User: The target is a POTRA domain-containing protein from Peribacillus: MNINLEVTLLVNETQVLQKGVFPVNNSRFKENPNKEVALVTSEWIKQLRKKSGFFYEAQIVKVSYDNNEITDIIMESMFFRS

The starting binder is a nanobody: QVQLQESGGGLVQAGGSLRLSCAKSGRTSSISVMGWFRQAPGKEREFVAAINLNGGRTNYADSVKGRFTILRDKGMNTAYLQMNSLEPEDTAVYYCAADWVLGTYDDDWDFWGQGTQVTVSS

Structure prediction before any mutation:
Amino acid sequence: MNINLEVTLLVNETQVLQKGVFPVNNSRFKENPNKEVALVTSEWIKQLRKKSGFFYEAQIVKVSYDNNEITDIIMESMFFRS
Amino acid sequence: QVQLQESGGGLVQAGGSLRLSCAKSGRTSSISVMGWFRQAPGKEREFVAAINLNGGRTNYADSVKGRFTILRDKGMNTAYLQMNSLEPEDTAVYYCAADWVLGTYDDDWDFWGQGTQVTVSS
Repeated sequence: MNINLEVTLLVNETQVLQKGVFPVNNSRFKENPNKEVALVTSEWIKQLRKKSGFFYEAQIVKVSYDNNEITDIIMESMFFRS
Repeated sequence: QVQLQESGGGLVQAGGSLRLSCAKSGRTSSISVMGWFRQAPGKEREFVAAINLNGGRTNYADSVKGRFTILRDKGMNTAYLQMNSLEPEDTAVYYCAADWVLGTYDDDWDFWGQGTQVTVSS
């Protein structure tokens, strides 16, 4: 299934909104949606940094998927790929 | 660019304690997680501990739970690994690592130190 991600990043004192549609693993999403979304978001931001020097030191300000704001959960949690 | 410098390694007898330090420098304001990995001779590098700098949550490998504690200083420029009740099996090169998004059990982290040797003798 796909999710609609929105991430607000702080880059050089400017807030920049990034939007995208991403596939998630159905089984992992059903088991722990916040963990699956955090892993997808982390990978996306790493790819943005690789493609553009503008995002090199980007900081996460806000994260939401499908109208669910999960910023605090992601920023306060450790999620590991296994 | 981010630089990580480990210190505090050395030789210690079994049952003893060591505290490792890792200082980050350079453009570090976006770093959100710091952690420690270790590699014993002939083995793959393995996760030891991590701390999320934003909320202070920690995670530990099962083999070190209850014996090791990861800490950060107030300024969040230095992470520490307090290692108590050391065993010969803890002998390894210990690496500091950092990432600006999230940490992982695998060694796919953005920044690495050069490593510091910890040797635990019987």

Where do they meet?

Advisor: The nanobody's CDR3 lies against a target helix carrying A38, S42, I45, K46 and R49. CDR2 meets the target's M75 to F80, and CDR1 reaches target E57. Numbering is sequential along each chain, not an antibody scheme. All structures and outcomes here are computed, not measured in an assay.

User: Call the best design so far the parent, and start with the binder swaps D99W/D110Q in CDR3. D99 forms a salt bridge with target K46, which D110 grazes. Which direction does predicted affinity move?

Advisor: Downward, and the variant has no reliable pose. Removing two acids beside a lysine probably costs electrostatic attraction, though the swaps can't be judged separately.

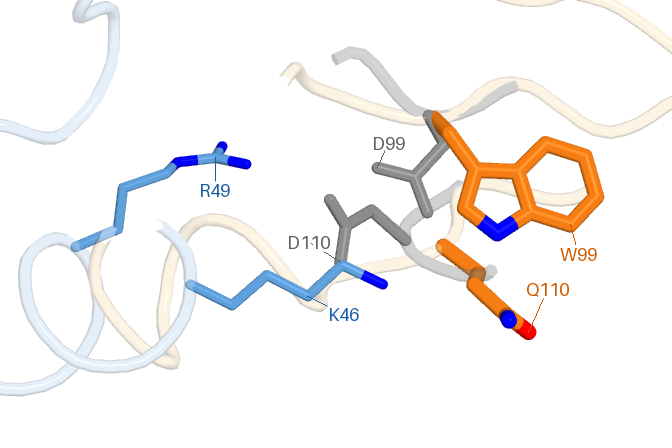
D99W/D110Q on the parent's pose near target K46 and R49, with old side chains gray, new ones orange and target residues blue. Only one of the repeated predictions is pictured each time, with dashes for its possible hydrogen bonds; the discussion ignores those that don't recur across predictions.

User: G55M/D99Q changes a CDR2 glycine that brushes target M75, and the same bridging aspartate. Is predicted binding gained or reduced?

Advisor: Reduced, again without a dependable pose. Glutamine can hydrogen-bond but has no charge to pair with target K46, which may be the trouble; M55 could also contribute.

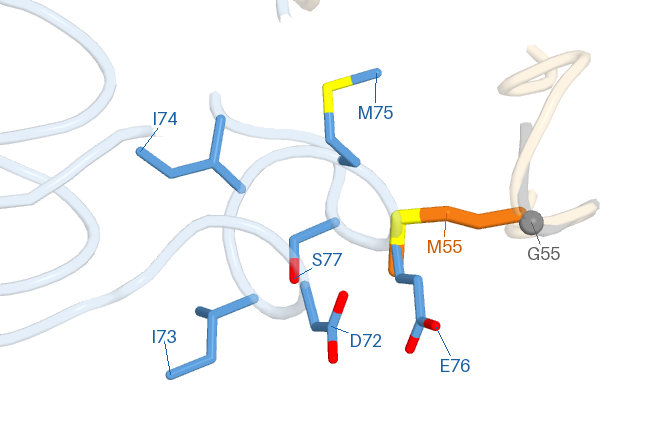
G55M on the parent's pose, beside target D72 to S77.

User: Binder S30, N54 and W100 rest on target E57, M75 and R49, respectively. Would S30H/N54R/W100L be expected to bind less well than the parent?

Advisor: No, it is predicted to bind better, and becomes the parent. All three positions keep their partners, while R54 adds a salt bridge to target D72 and binder D110 gains one to target K46. Those charge pairs plausibly outweigh binder F47 leaving target F80.

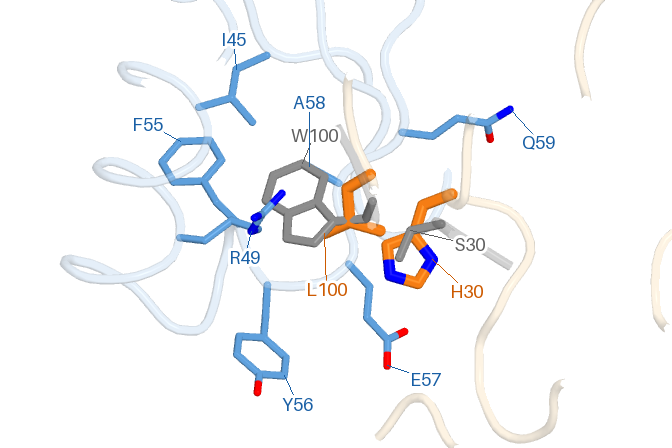
S30H/W100L near target I45, R49 and F55 to Q59.

User: Binder S29 skims target Q59, and T104 lies against target R81. Is modelled binding preserved, improved or reduced following S29V/T104L?

Advisor: Improved, so both swaps carry forward. V29 makes only glancing contact, while L104 settles against target A38, L39, S42 and F79. Covering that mostly nonpolar patch may help in this pose, although binder H30 also gains a backbone hydrogen bond with target Q59.

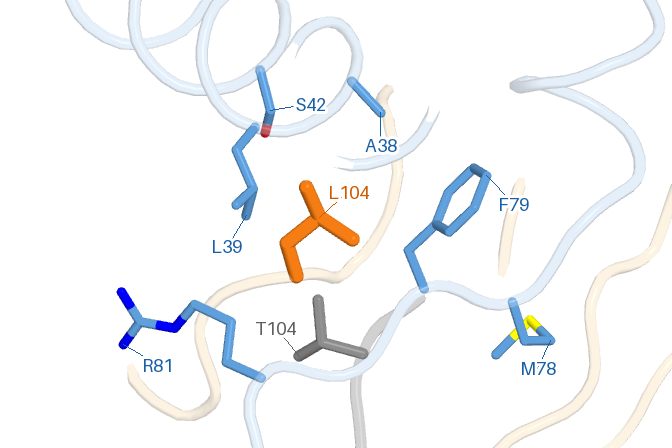
T104L among target A38, L39, S42, F79 and R81.

User: Binder V33 now grazes target M78, R54 leans on target M75, and D108 contacts target K46, including a backbone hydrogen bond. Where does predicted affinity go with V33M/R54F/D108Y?

Advisor: Sharply downward, with no trustworthy pose. Two charges give way to aromatic rings and a valine to a longer chain, so lost polar pairing or crowding could be responsible.

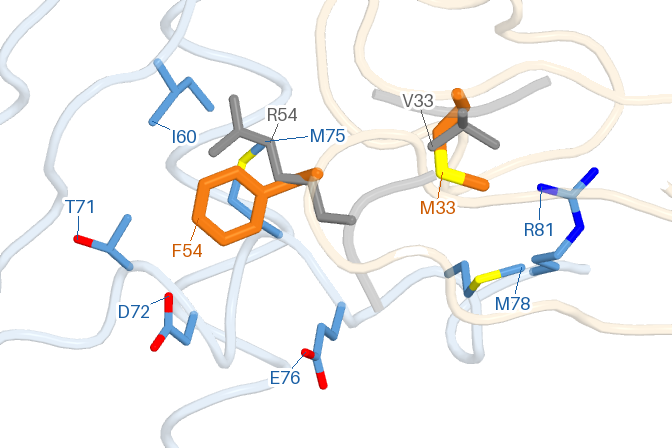
V33M/R54F near target D72, M75, E76 and M78.

User: Binder S32 brushes target M75, D110 bridges target K46 and R49, and F111 skims target E57. Does S32K/D110E/F111W gain or lose predicted binding?

Advisor: It loses. K32 hydrogen-bonds to the backbone of target S77 and W111 reaches target Y56, but E110 bridges only R49. Binder H30 loses its hydrogen bond to target Q59, and binder D108 sits near the like-charged target E43. These costs may outweigh the new contacts.

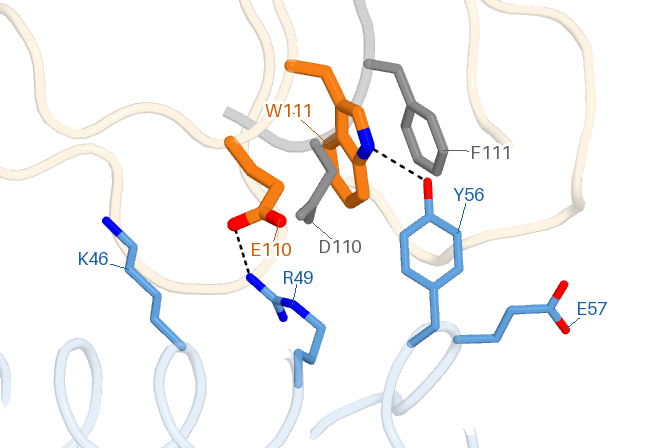
D110E/F111W near target K46, R49, Y56 and E57.

User: Binder N52 hydrogen-bonds to the backbone of target M75 and S77, and D99 pairs with target K46. Would N52W/D99E bind less well in the predictions?

Advisor: Yes, far less well, and no pose is convincing. Tryptophan is unlikely to reproduce a small amide's backbone bonds. Glutamate keeps the charge at 99, so either its extra length matters or N52W does the damage.

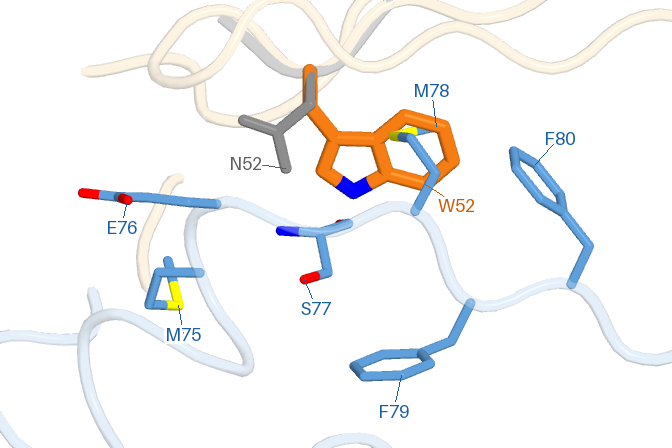
N52W on the parent's pose, beside target M75 to F80.

User: Binder H30 rests on target Q59 and makes a backbone hydrogen bond with it. Is predicted binding preserved, improved or reduced following H30L?

Advisor: Reduced. Leucine keeps the backbone bond but no longer nestles against Q59. With only one swap made, this suggests that histidine's flat, polar ring suits the spot better.

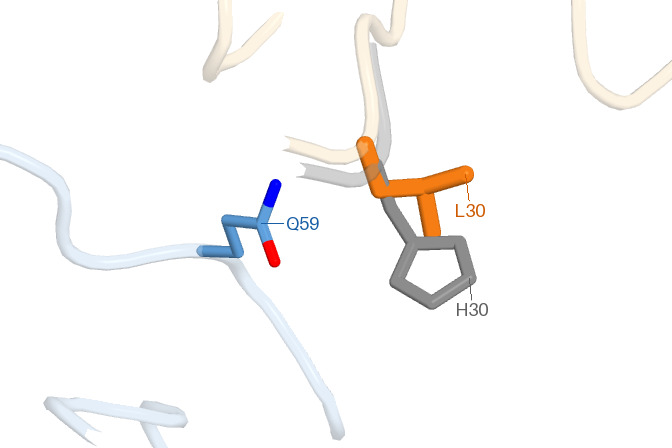
H30L beside target Q59.

User: Binder A50 touches target F80; L102 touches target A38, I74 and M75; and L104 covers target A38, L39, S42 and F79. Which way does A50V/L102Q/L104V move predicted affinity?

Advisor: Downward, and the pose shifts. V50 meets target M78, V104 keeps only L39, and Q102 trades its packing for a backbone hydrogen bond with target S42. Losing nonpolar contact at 102 is one plausible cause.

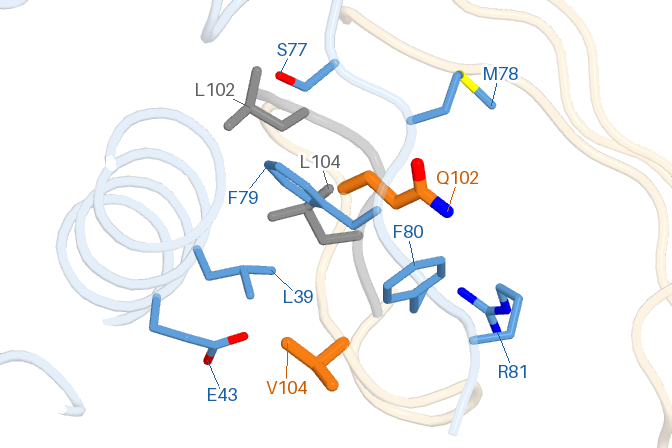
L102Q/L104V near target L39, E43 and S77 to R81.

User: Binder L100 lies against target R49 and E57, and L102 against target A38, I74 and M75. Is modelled binding gained or reduced with L100K/L102I?

Advisor: Greatly reduced, leaving no reliable pose. Lysine would put a positive charge near target R49, and isoleucine branches closer to the backbone than leucine. Either could disturb the loop.

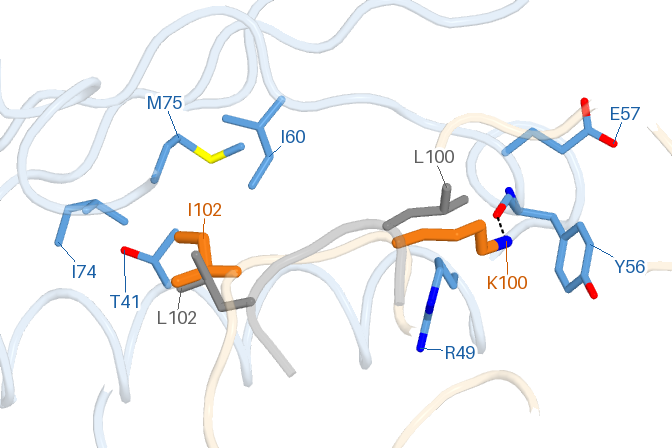
L100K/L102I near target R49, E57, I74 and M75.

User: L102I/Y105M/F111D changes that same L102, plus binder Y105, which rests on target R81, and F111, which grazes target E57. Is it expected to bind less well?

Advisor: Yes, less well. In a shifted pose, I102 touches target A38 and S42 but leaves I74 and M75. M105 lies along target M78 to F80, and D111 finds no steady partner. The lost packing at 102 may matter, as may binder H30 losing its bond to target Q59.

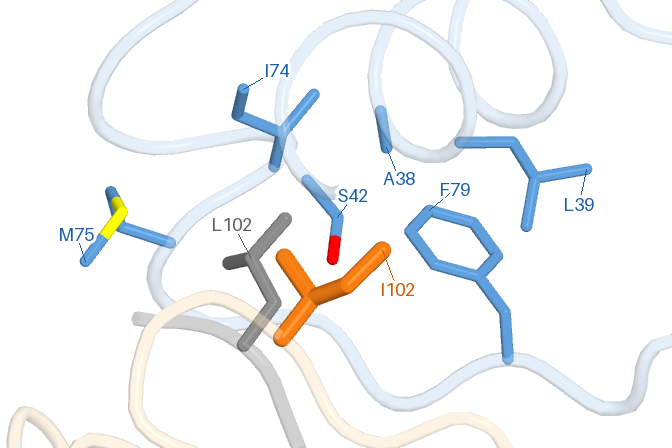
L102I among target A38, S42, I74 and M75.

User: L100M changes only the binder leucine against target R49 and E57. Is predicted binding preserved, improved or reduced?

Advisor: Improved, making this the parent. M100 moves onto target Y56, and binder R54 gains a salt bridge with target E76, although binder H30 loses its bond to target Q59. A flexible, unbranched nonpolar chain seems to fit this surface more easily.

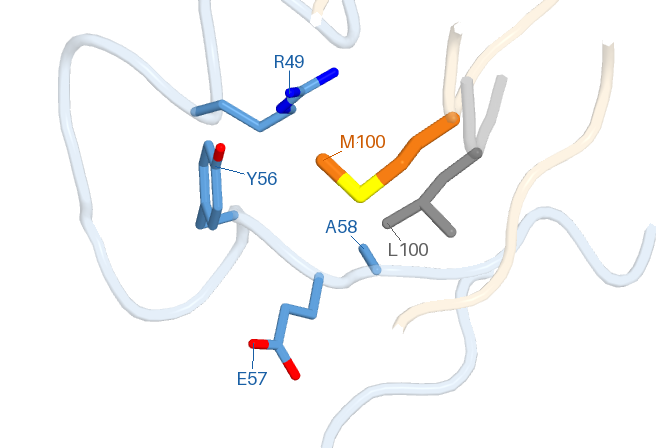
L100M near target R49 and Y56 to A58.

User: Binder M100 touches target Y56, and L102 now touches target A38, I60 and I74. Which direction does predicted affinity take with M100E/L102I?

Advisor: Steeply downward, with no credible pose. Both charges tried at 100 fare badly, hinting that it prefers a nonpolar residue, but both come with L102I, so the blame stays uncertain.

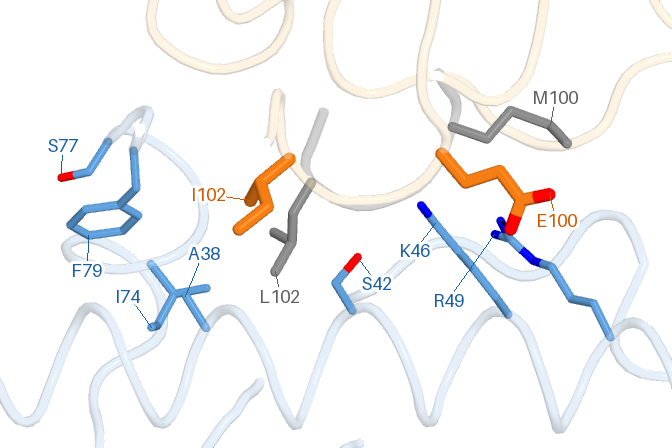
M100E/L102I near target A38, S42, K46, R49 and I74.

User: In CDR1, V29 leans on target E57 and H30 on target Q59. Is predicted binding gained or reduced with V29N/H30Y?

Advisor: Much reduced. N29 hydrogen-bonds to target Q59, and Y30 lies against E57 and Q59. Elsewhere, binder M100 moves from target Y56 to R49, and binder D108 loses a salt bridge with target K46. The local contacts don't explain so large a drop.

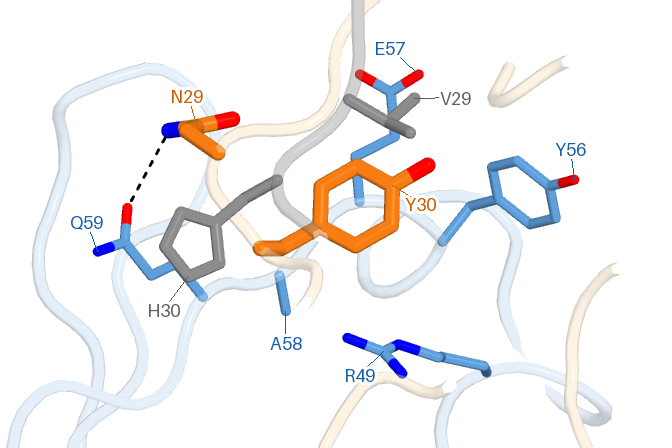
V29N/H30Y near target R49 and Y56 to Q59.

User: Binder L104 sits on target L39 and F79, and D110 bridges target R49. Would L104S/D110E be expected to bind less well?

Advisor: No, far better by prediction, and it becomes the parent. The pose shifts: S104 hydrogen-bonds to target S82, and E110 keeps the R49 bridge while touching K46. Binder R27 and V29 reach target Y56, and H30 bonds to the backbone of target I60. The benefit may lie in this reseating, since D110E also appears in a losing variant and leucine at 104 is well accommodated in the earlier pose.

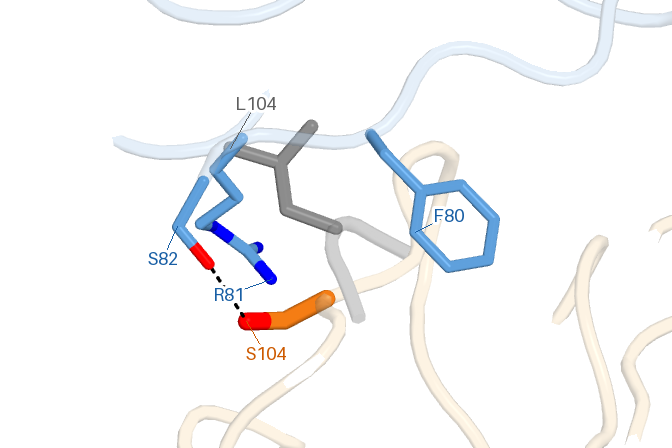
L104S near target F80 to S82, with the old binder laid onto the new pose.

User: Binder T28 skims target Y56, E57 and Q59, while R54 bridges target D72 and E76 and touches M75. Is modelled binding preserved, improved or reduced following T28D/R54K?

Advisor: Improved, and both swaps are kept. D28 makes backbone hydrogen bonds with target E57 and Q59, whereas K54 merely rests on E76. Firmer CDR1 anchoring may offset the lost salt bridges, which appear dispensable here.

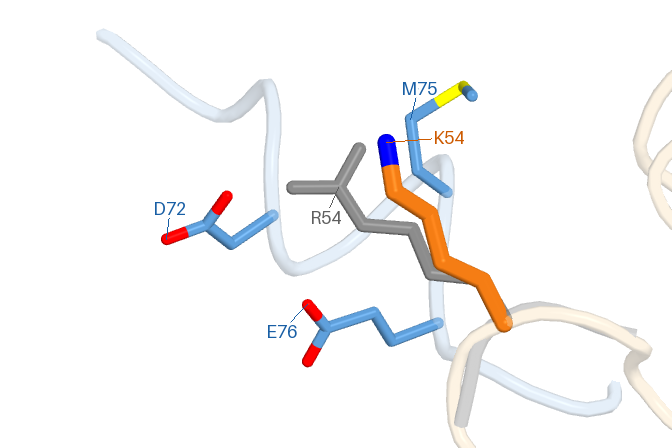
R54K near target D72, M75 and E76.

User: Binder H30 now hydrogen-bonds to target Q59 and the I60 backbone, and touches M75. Binder I51 grazes target M78, and Y105 lies on target F80. Where does H30I/I51D/Y105M send predicted affinity?

Advisor: Far downward, without a dependable pose. Isoleucine's side chain cannot make histidine's hydrogen bonds, and methionine gives up an aromatic pairing. Position 51 usually faces a nanobody's core, so an acid there might also unsettle the fold.

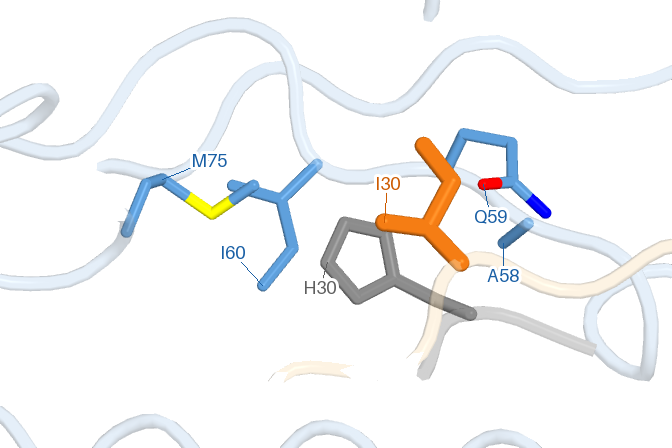
H30I on the parent's pose, near target A58 to I60 and M75.

User: Binder T58 brushes target M78, Y105 meets target F80, and D108 holds target R81 by a salt bridge and a backbone hydrogen bond. Does T58D/Y105W/D108L gain or lose predicted binding?

Advisor: It loses heavily, and no pose is reliable. Leucine cannot pair with arginine's charge, and tryptophan may be too bulky beside F80, but neither swap is tested alone.

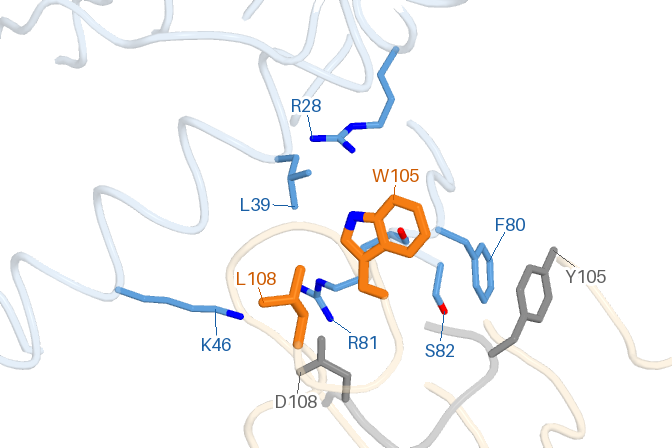
Y105W/D108L on the parent's pose, near target K46 and F80 to S82.

User: D28T/V29S/H30S restores three starting residues. Binder D28 bonds to target E57 and Q59, V29 rests on target R49 and Y56, and H30 holds target Q59, I60 and M75. Would predicted binding be weaker?

Advisor: Yes, much weaker. T28 and S29 only graze the target, though S30 bonds to the backbone of target A58 and I60. Binder R27 leaves target Y56, and binder D99 loses its bridge to target K46. This stretch of CDR1 apparently helps seat CDR3 too.

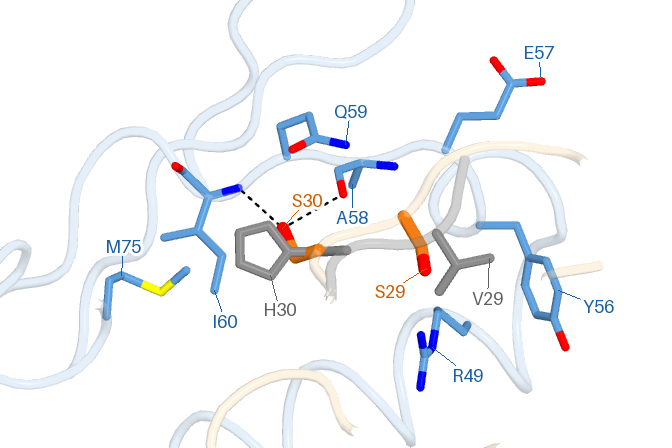
V29S/H30S near target R49, Y56 to I60 and M75.

User: Which design comes out best overall?

Advisor: The T28D/R54K variant, which has a confidently modelled interface and is predicted to bind far better than the starting nanobody. Relative to the start, it carries T28D/S29V/S30H/N54K/W100M/T104S/D110E.

Its sequence is QVQLQESGGGLVQAGGSLRLSCAKSGRDVHISVMGWFRQAPGKEREFVAAINLKGGRTNYADSVKGRFTILRDKGMNTAYLQMNSLEPEDTAVYYCAADMVLGSYDDDWEFWGQGTQVTVSS

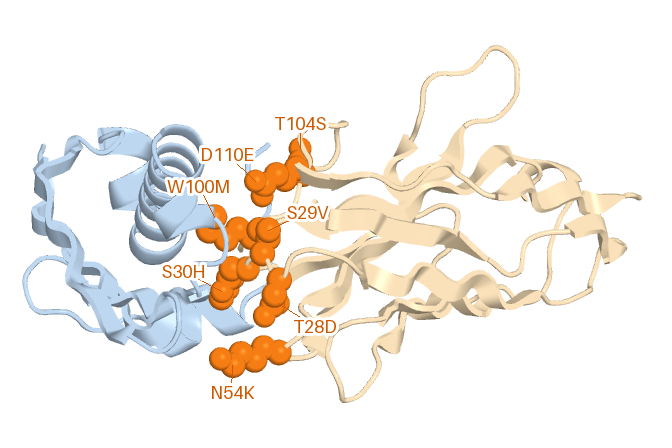
The final complex, with the target pale blue, the binder pale orange and side chains that differ from the start as orange spheres.

User: So what does this target want from a binder?

Advisor: The predictions favor acids at binder 99, 108 and 110, facing the target's basic K46, R49 and R81. Between them, they favor nonpolar M100, V101 and L102 against the target's helical surfaces, including L39, I45 and I74, then G103 pairing with the backbone of target F79 and R81, and a small polar S104 beside target S82.

In CDR1, the favored run is R27, D28, V29 and H30, combining charge, packing and hydrogen bonds along target Y56 to I60. In CDR2, it is a compact N52 bonding to the backbone of target M75 and S77, with a basic residue at 54. Binder F47, A50 and Y105 gather around target F80.

The predictions argue against replacing D99, H30 or L102, removing the acid at 108, placing a charge at 100, or adding bulk at 52. Only H30L and L100M are isolated swaps, so the other preferences are inferred from combinations and modelled contacts.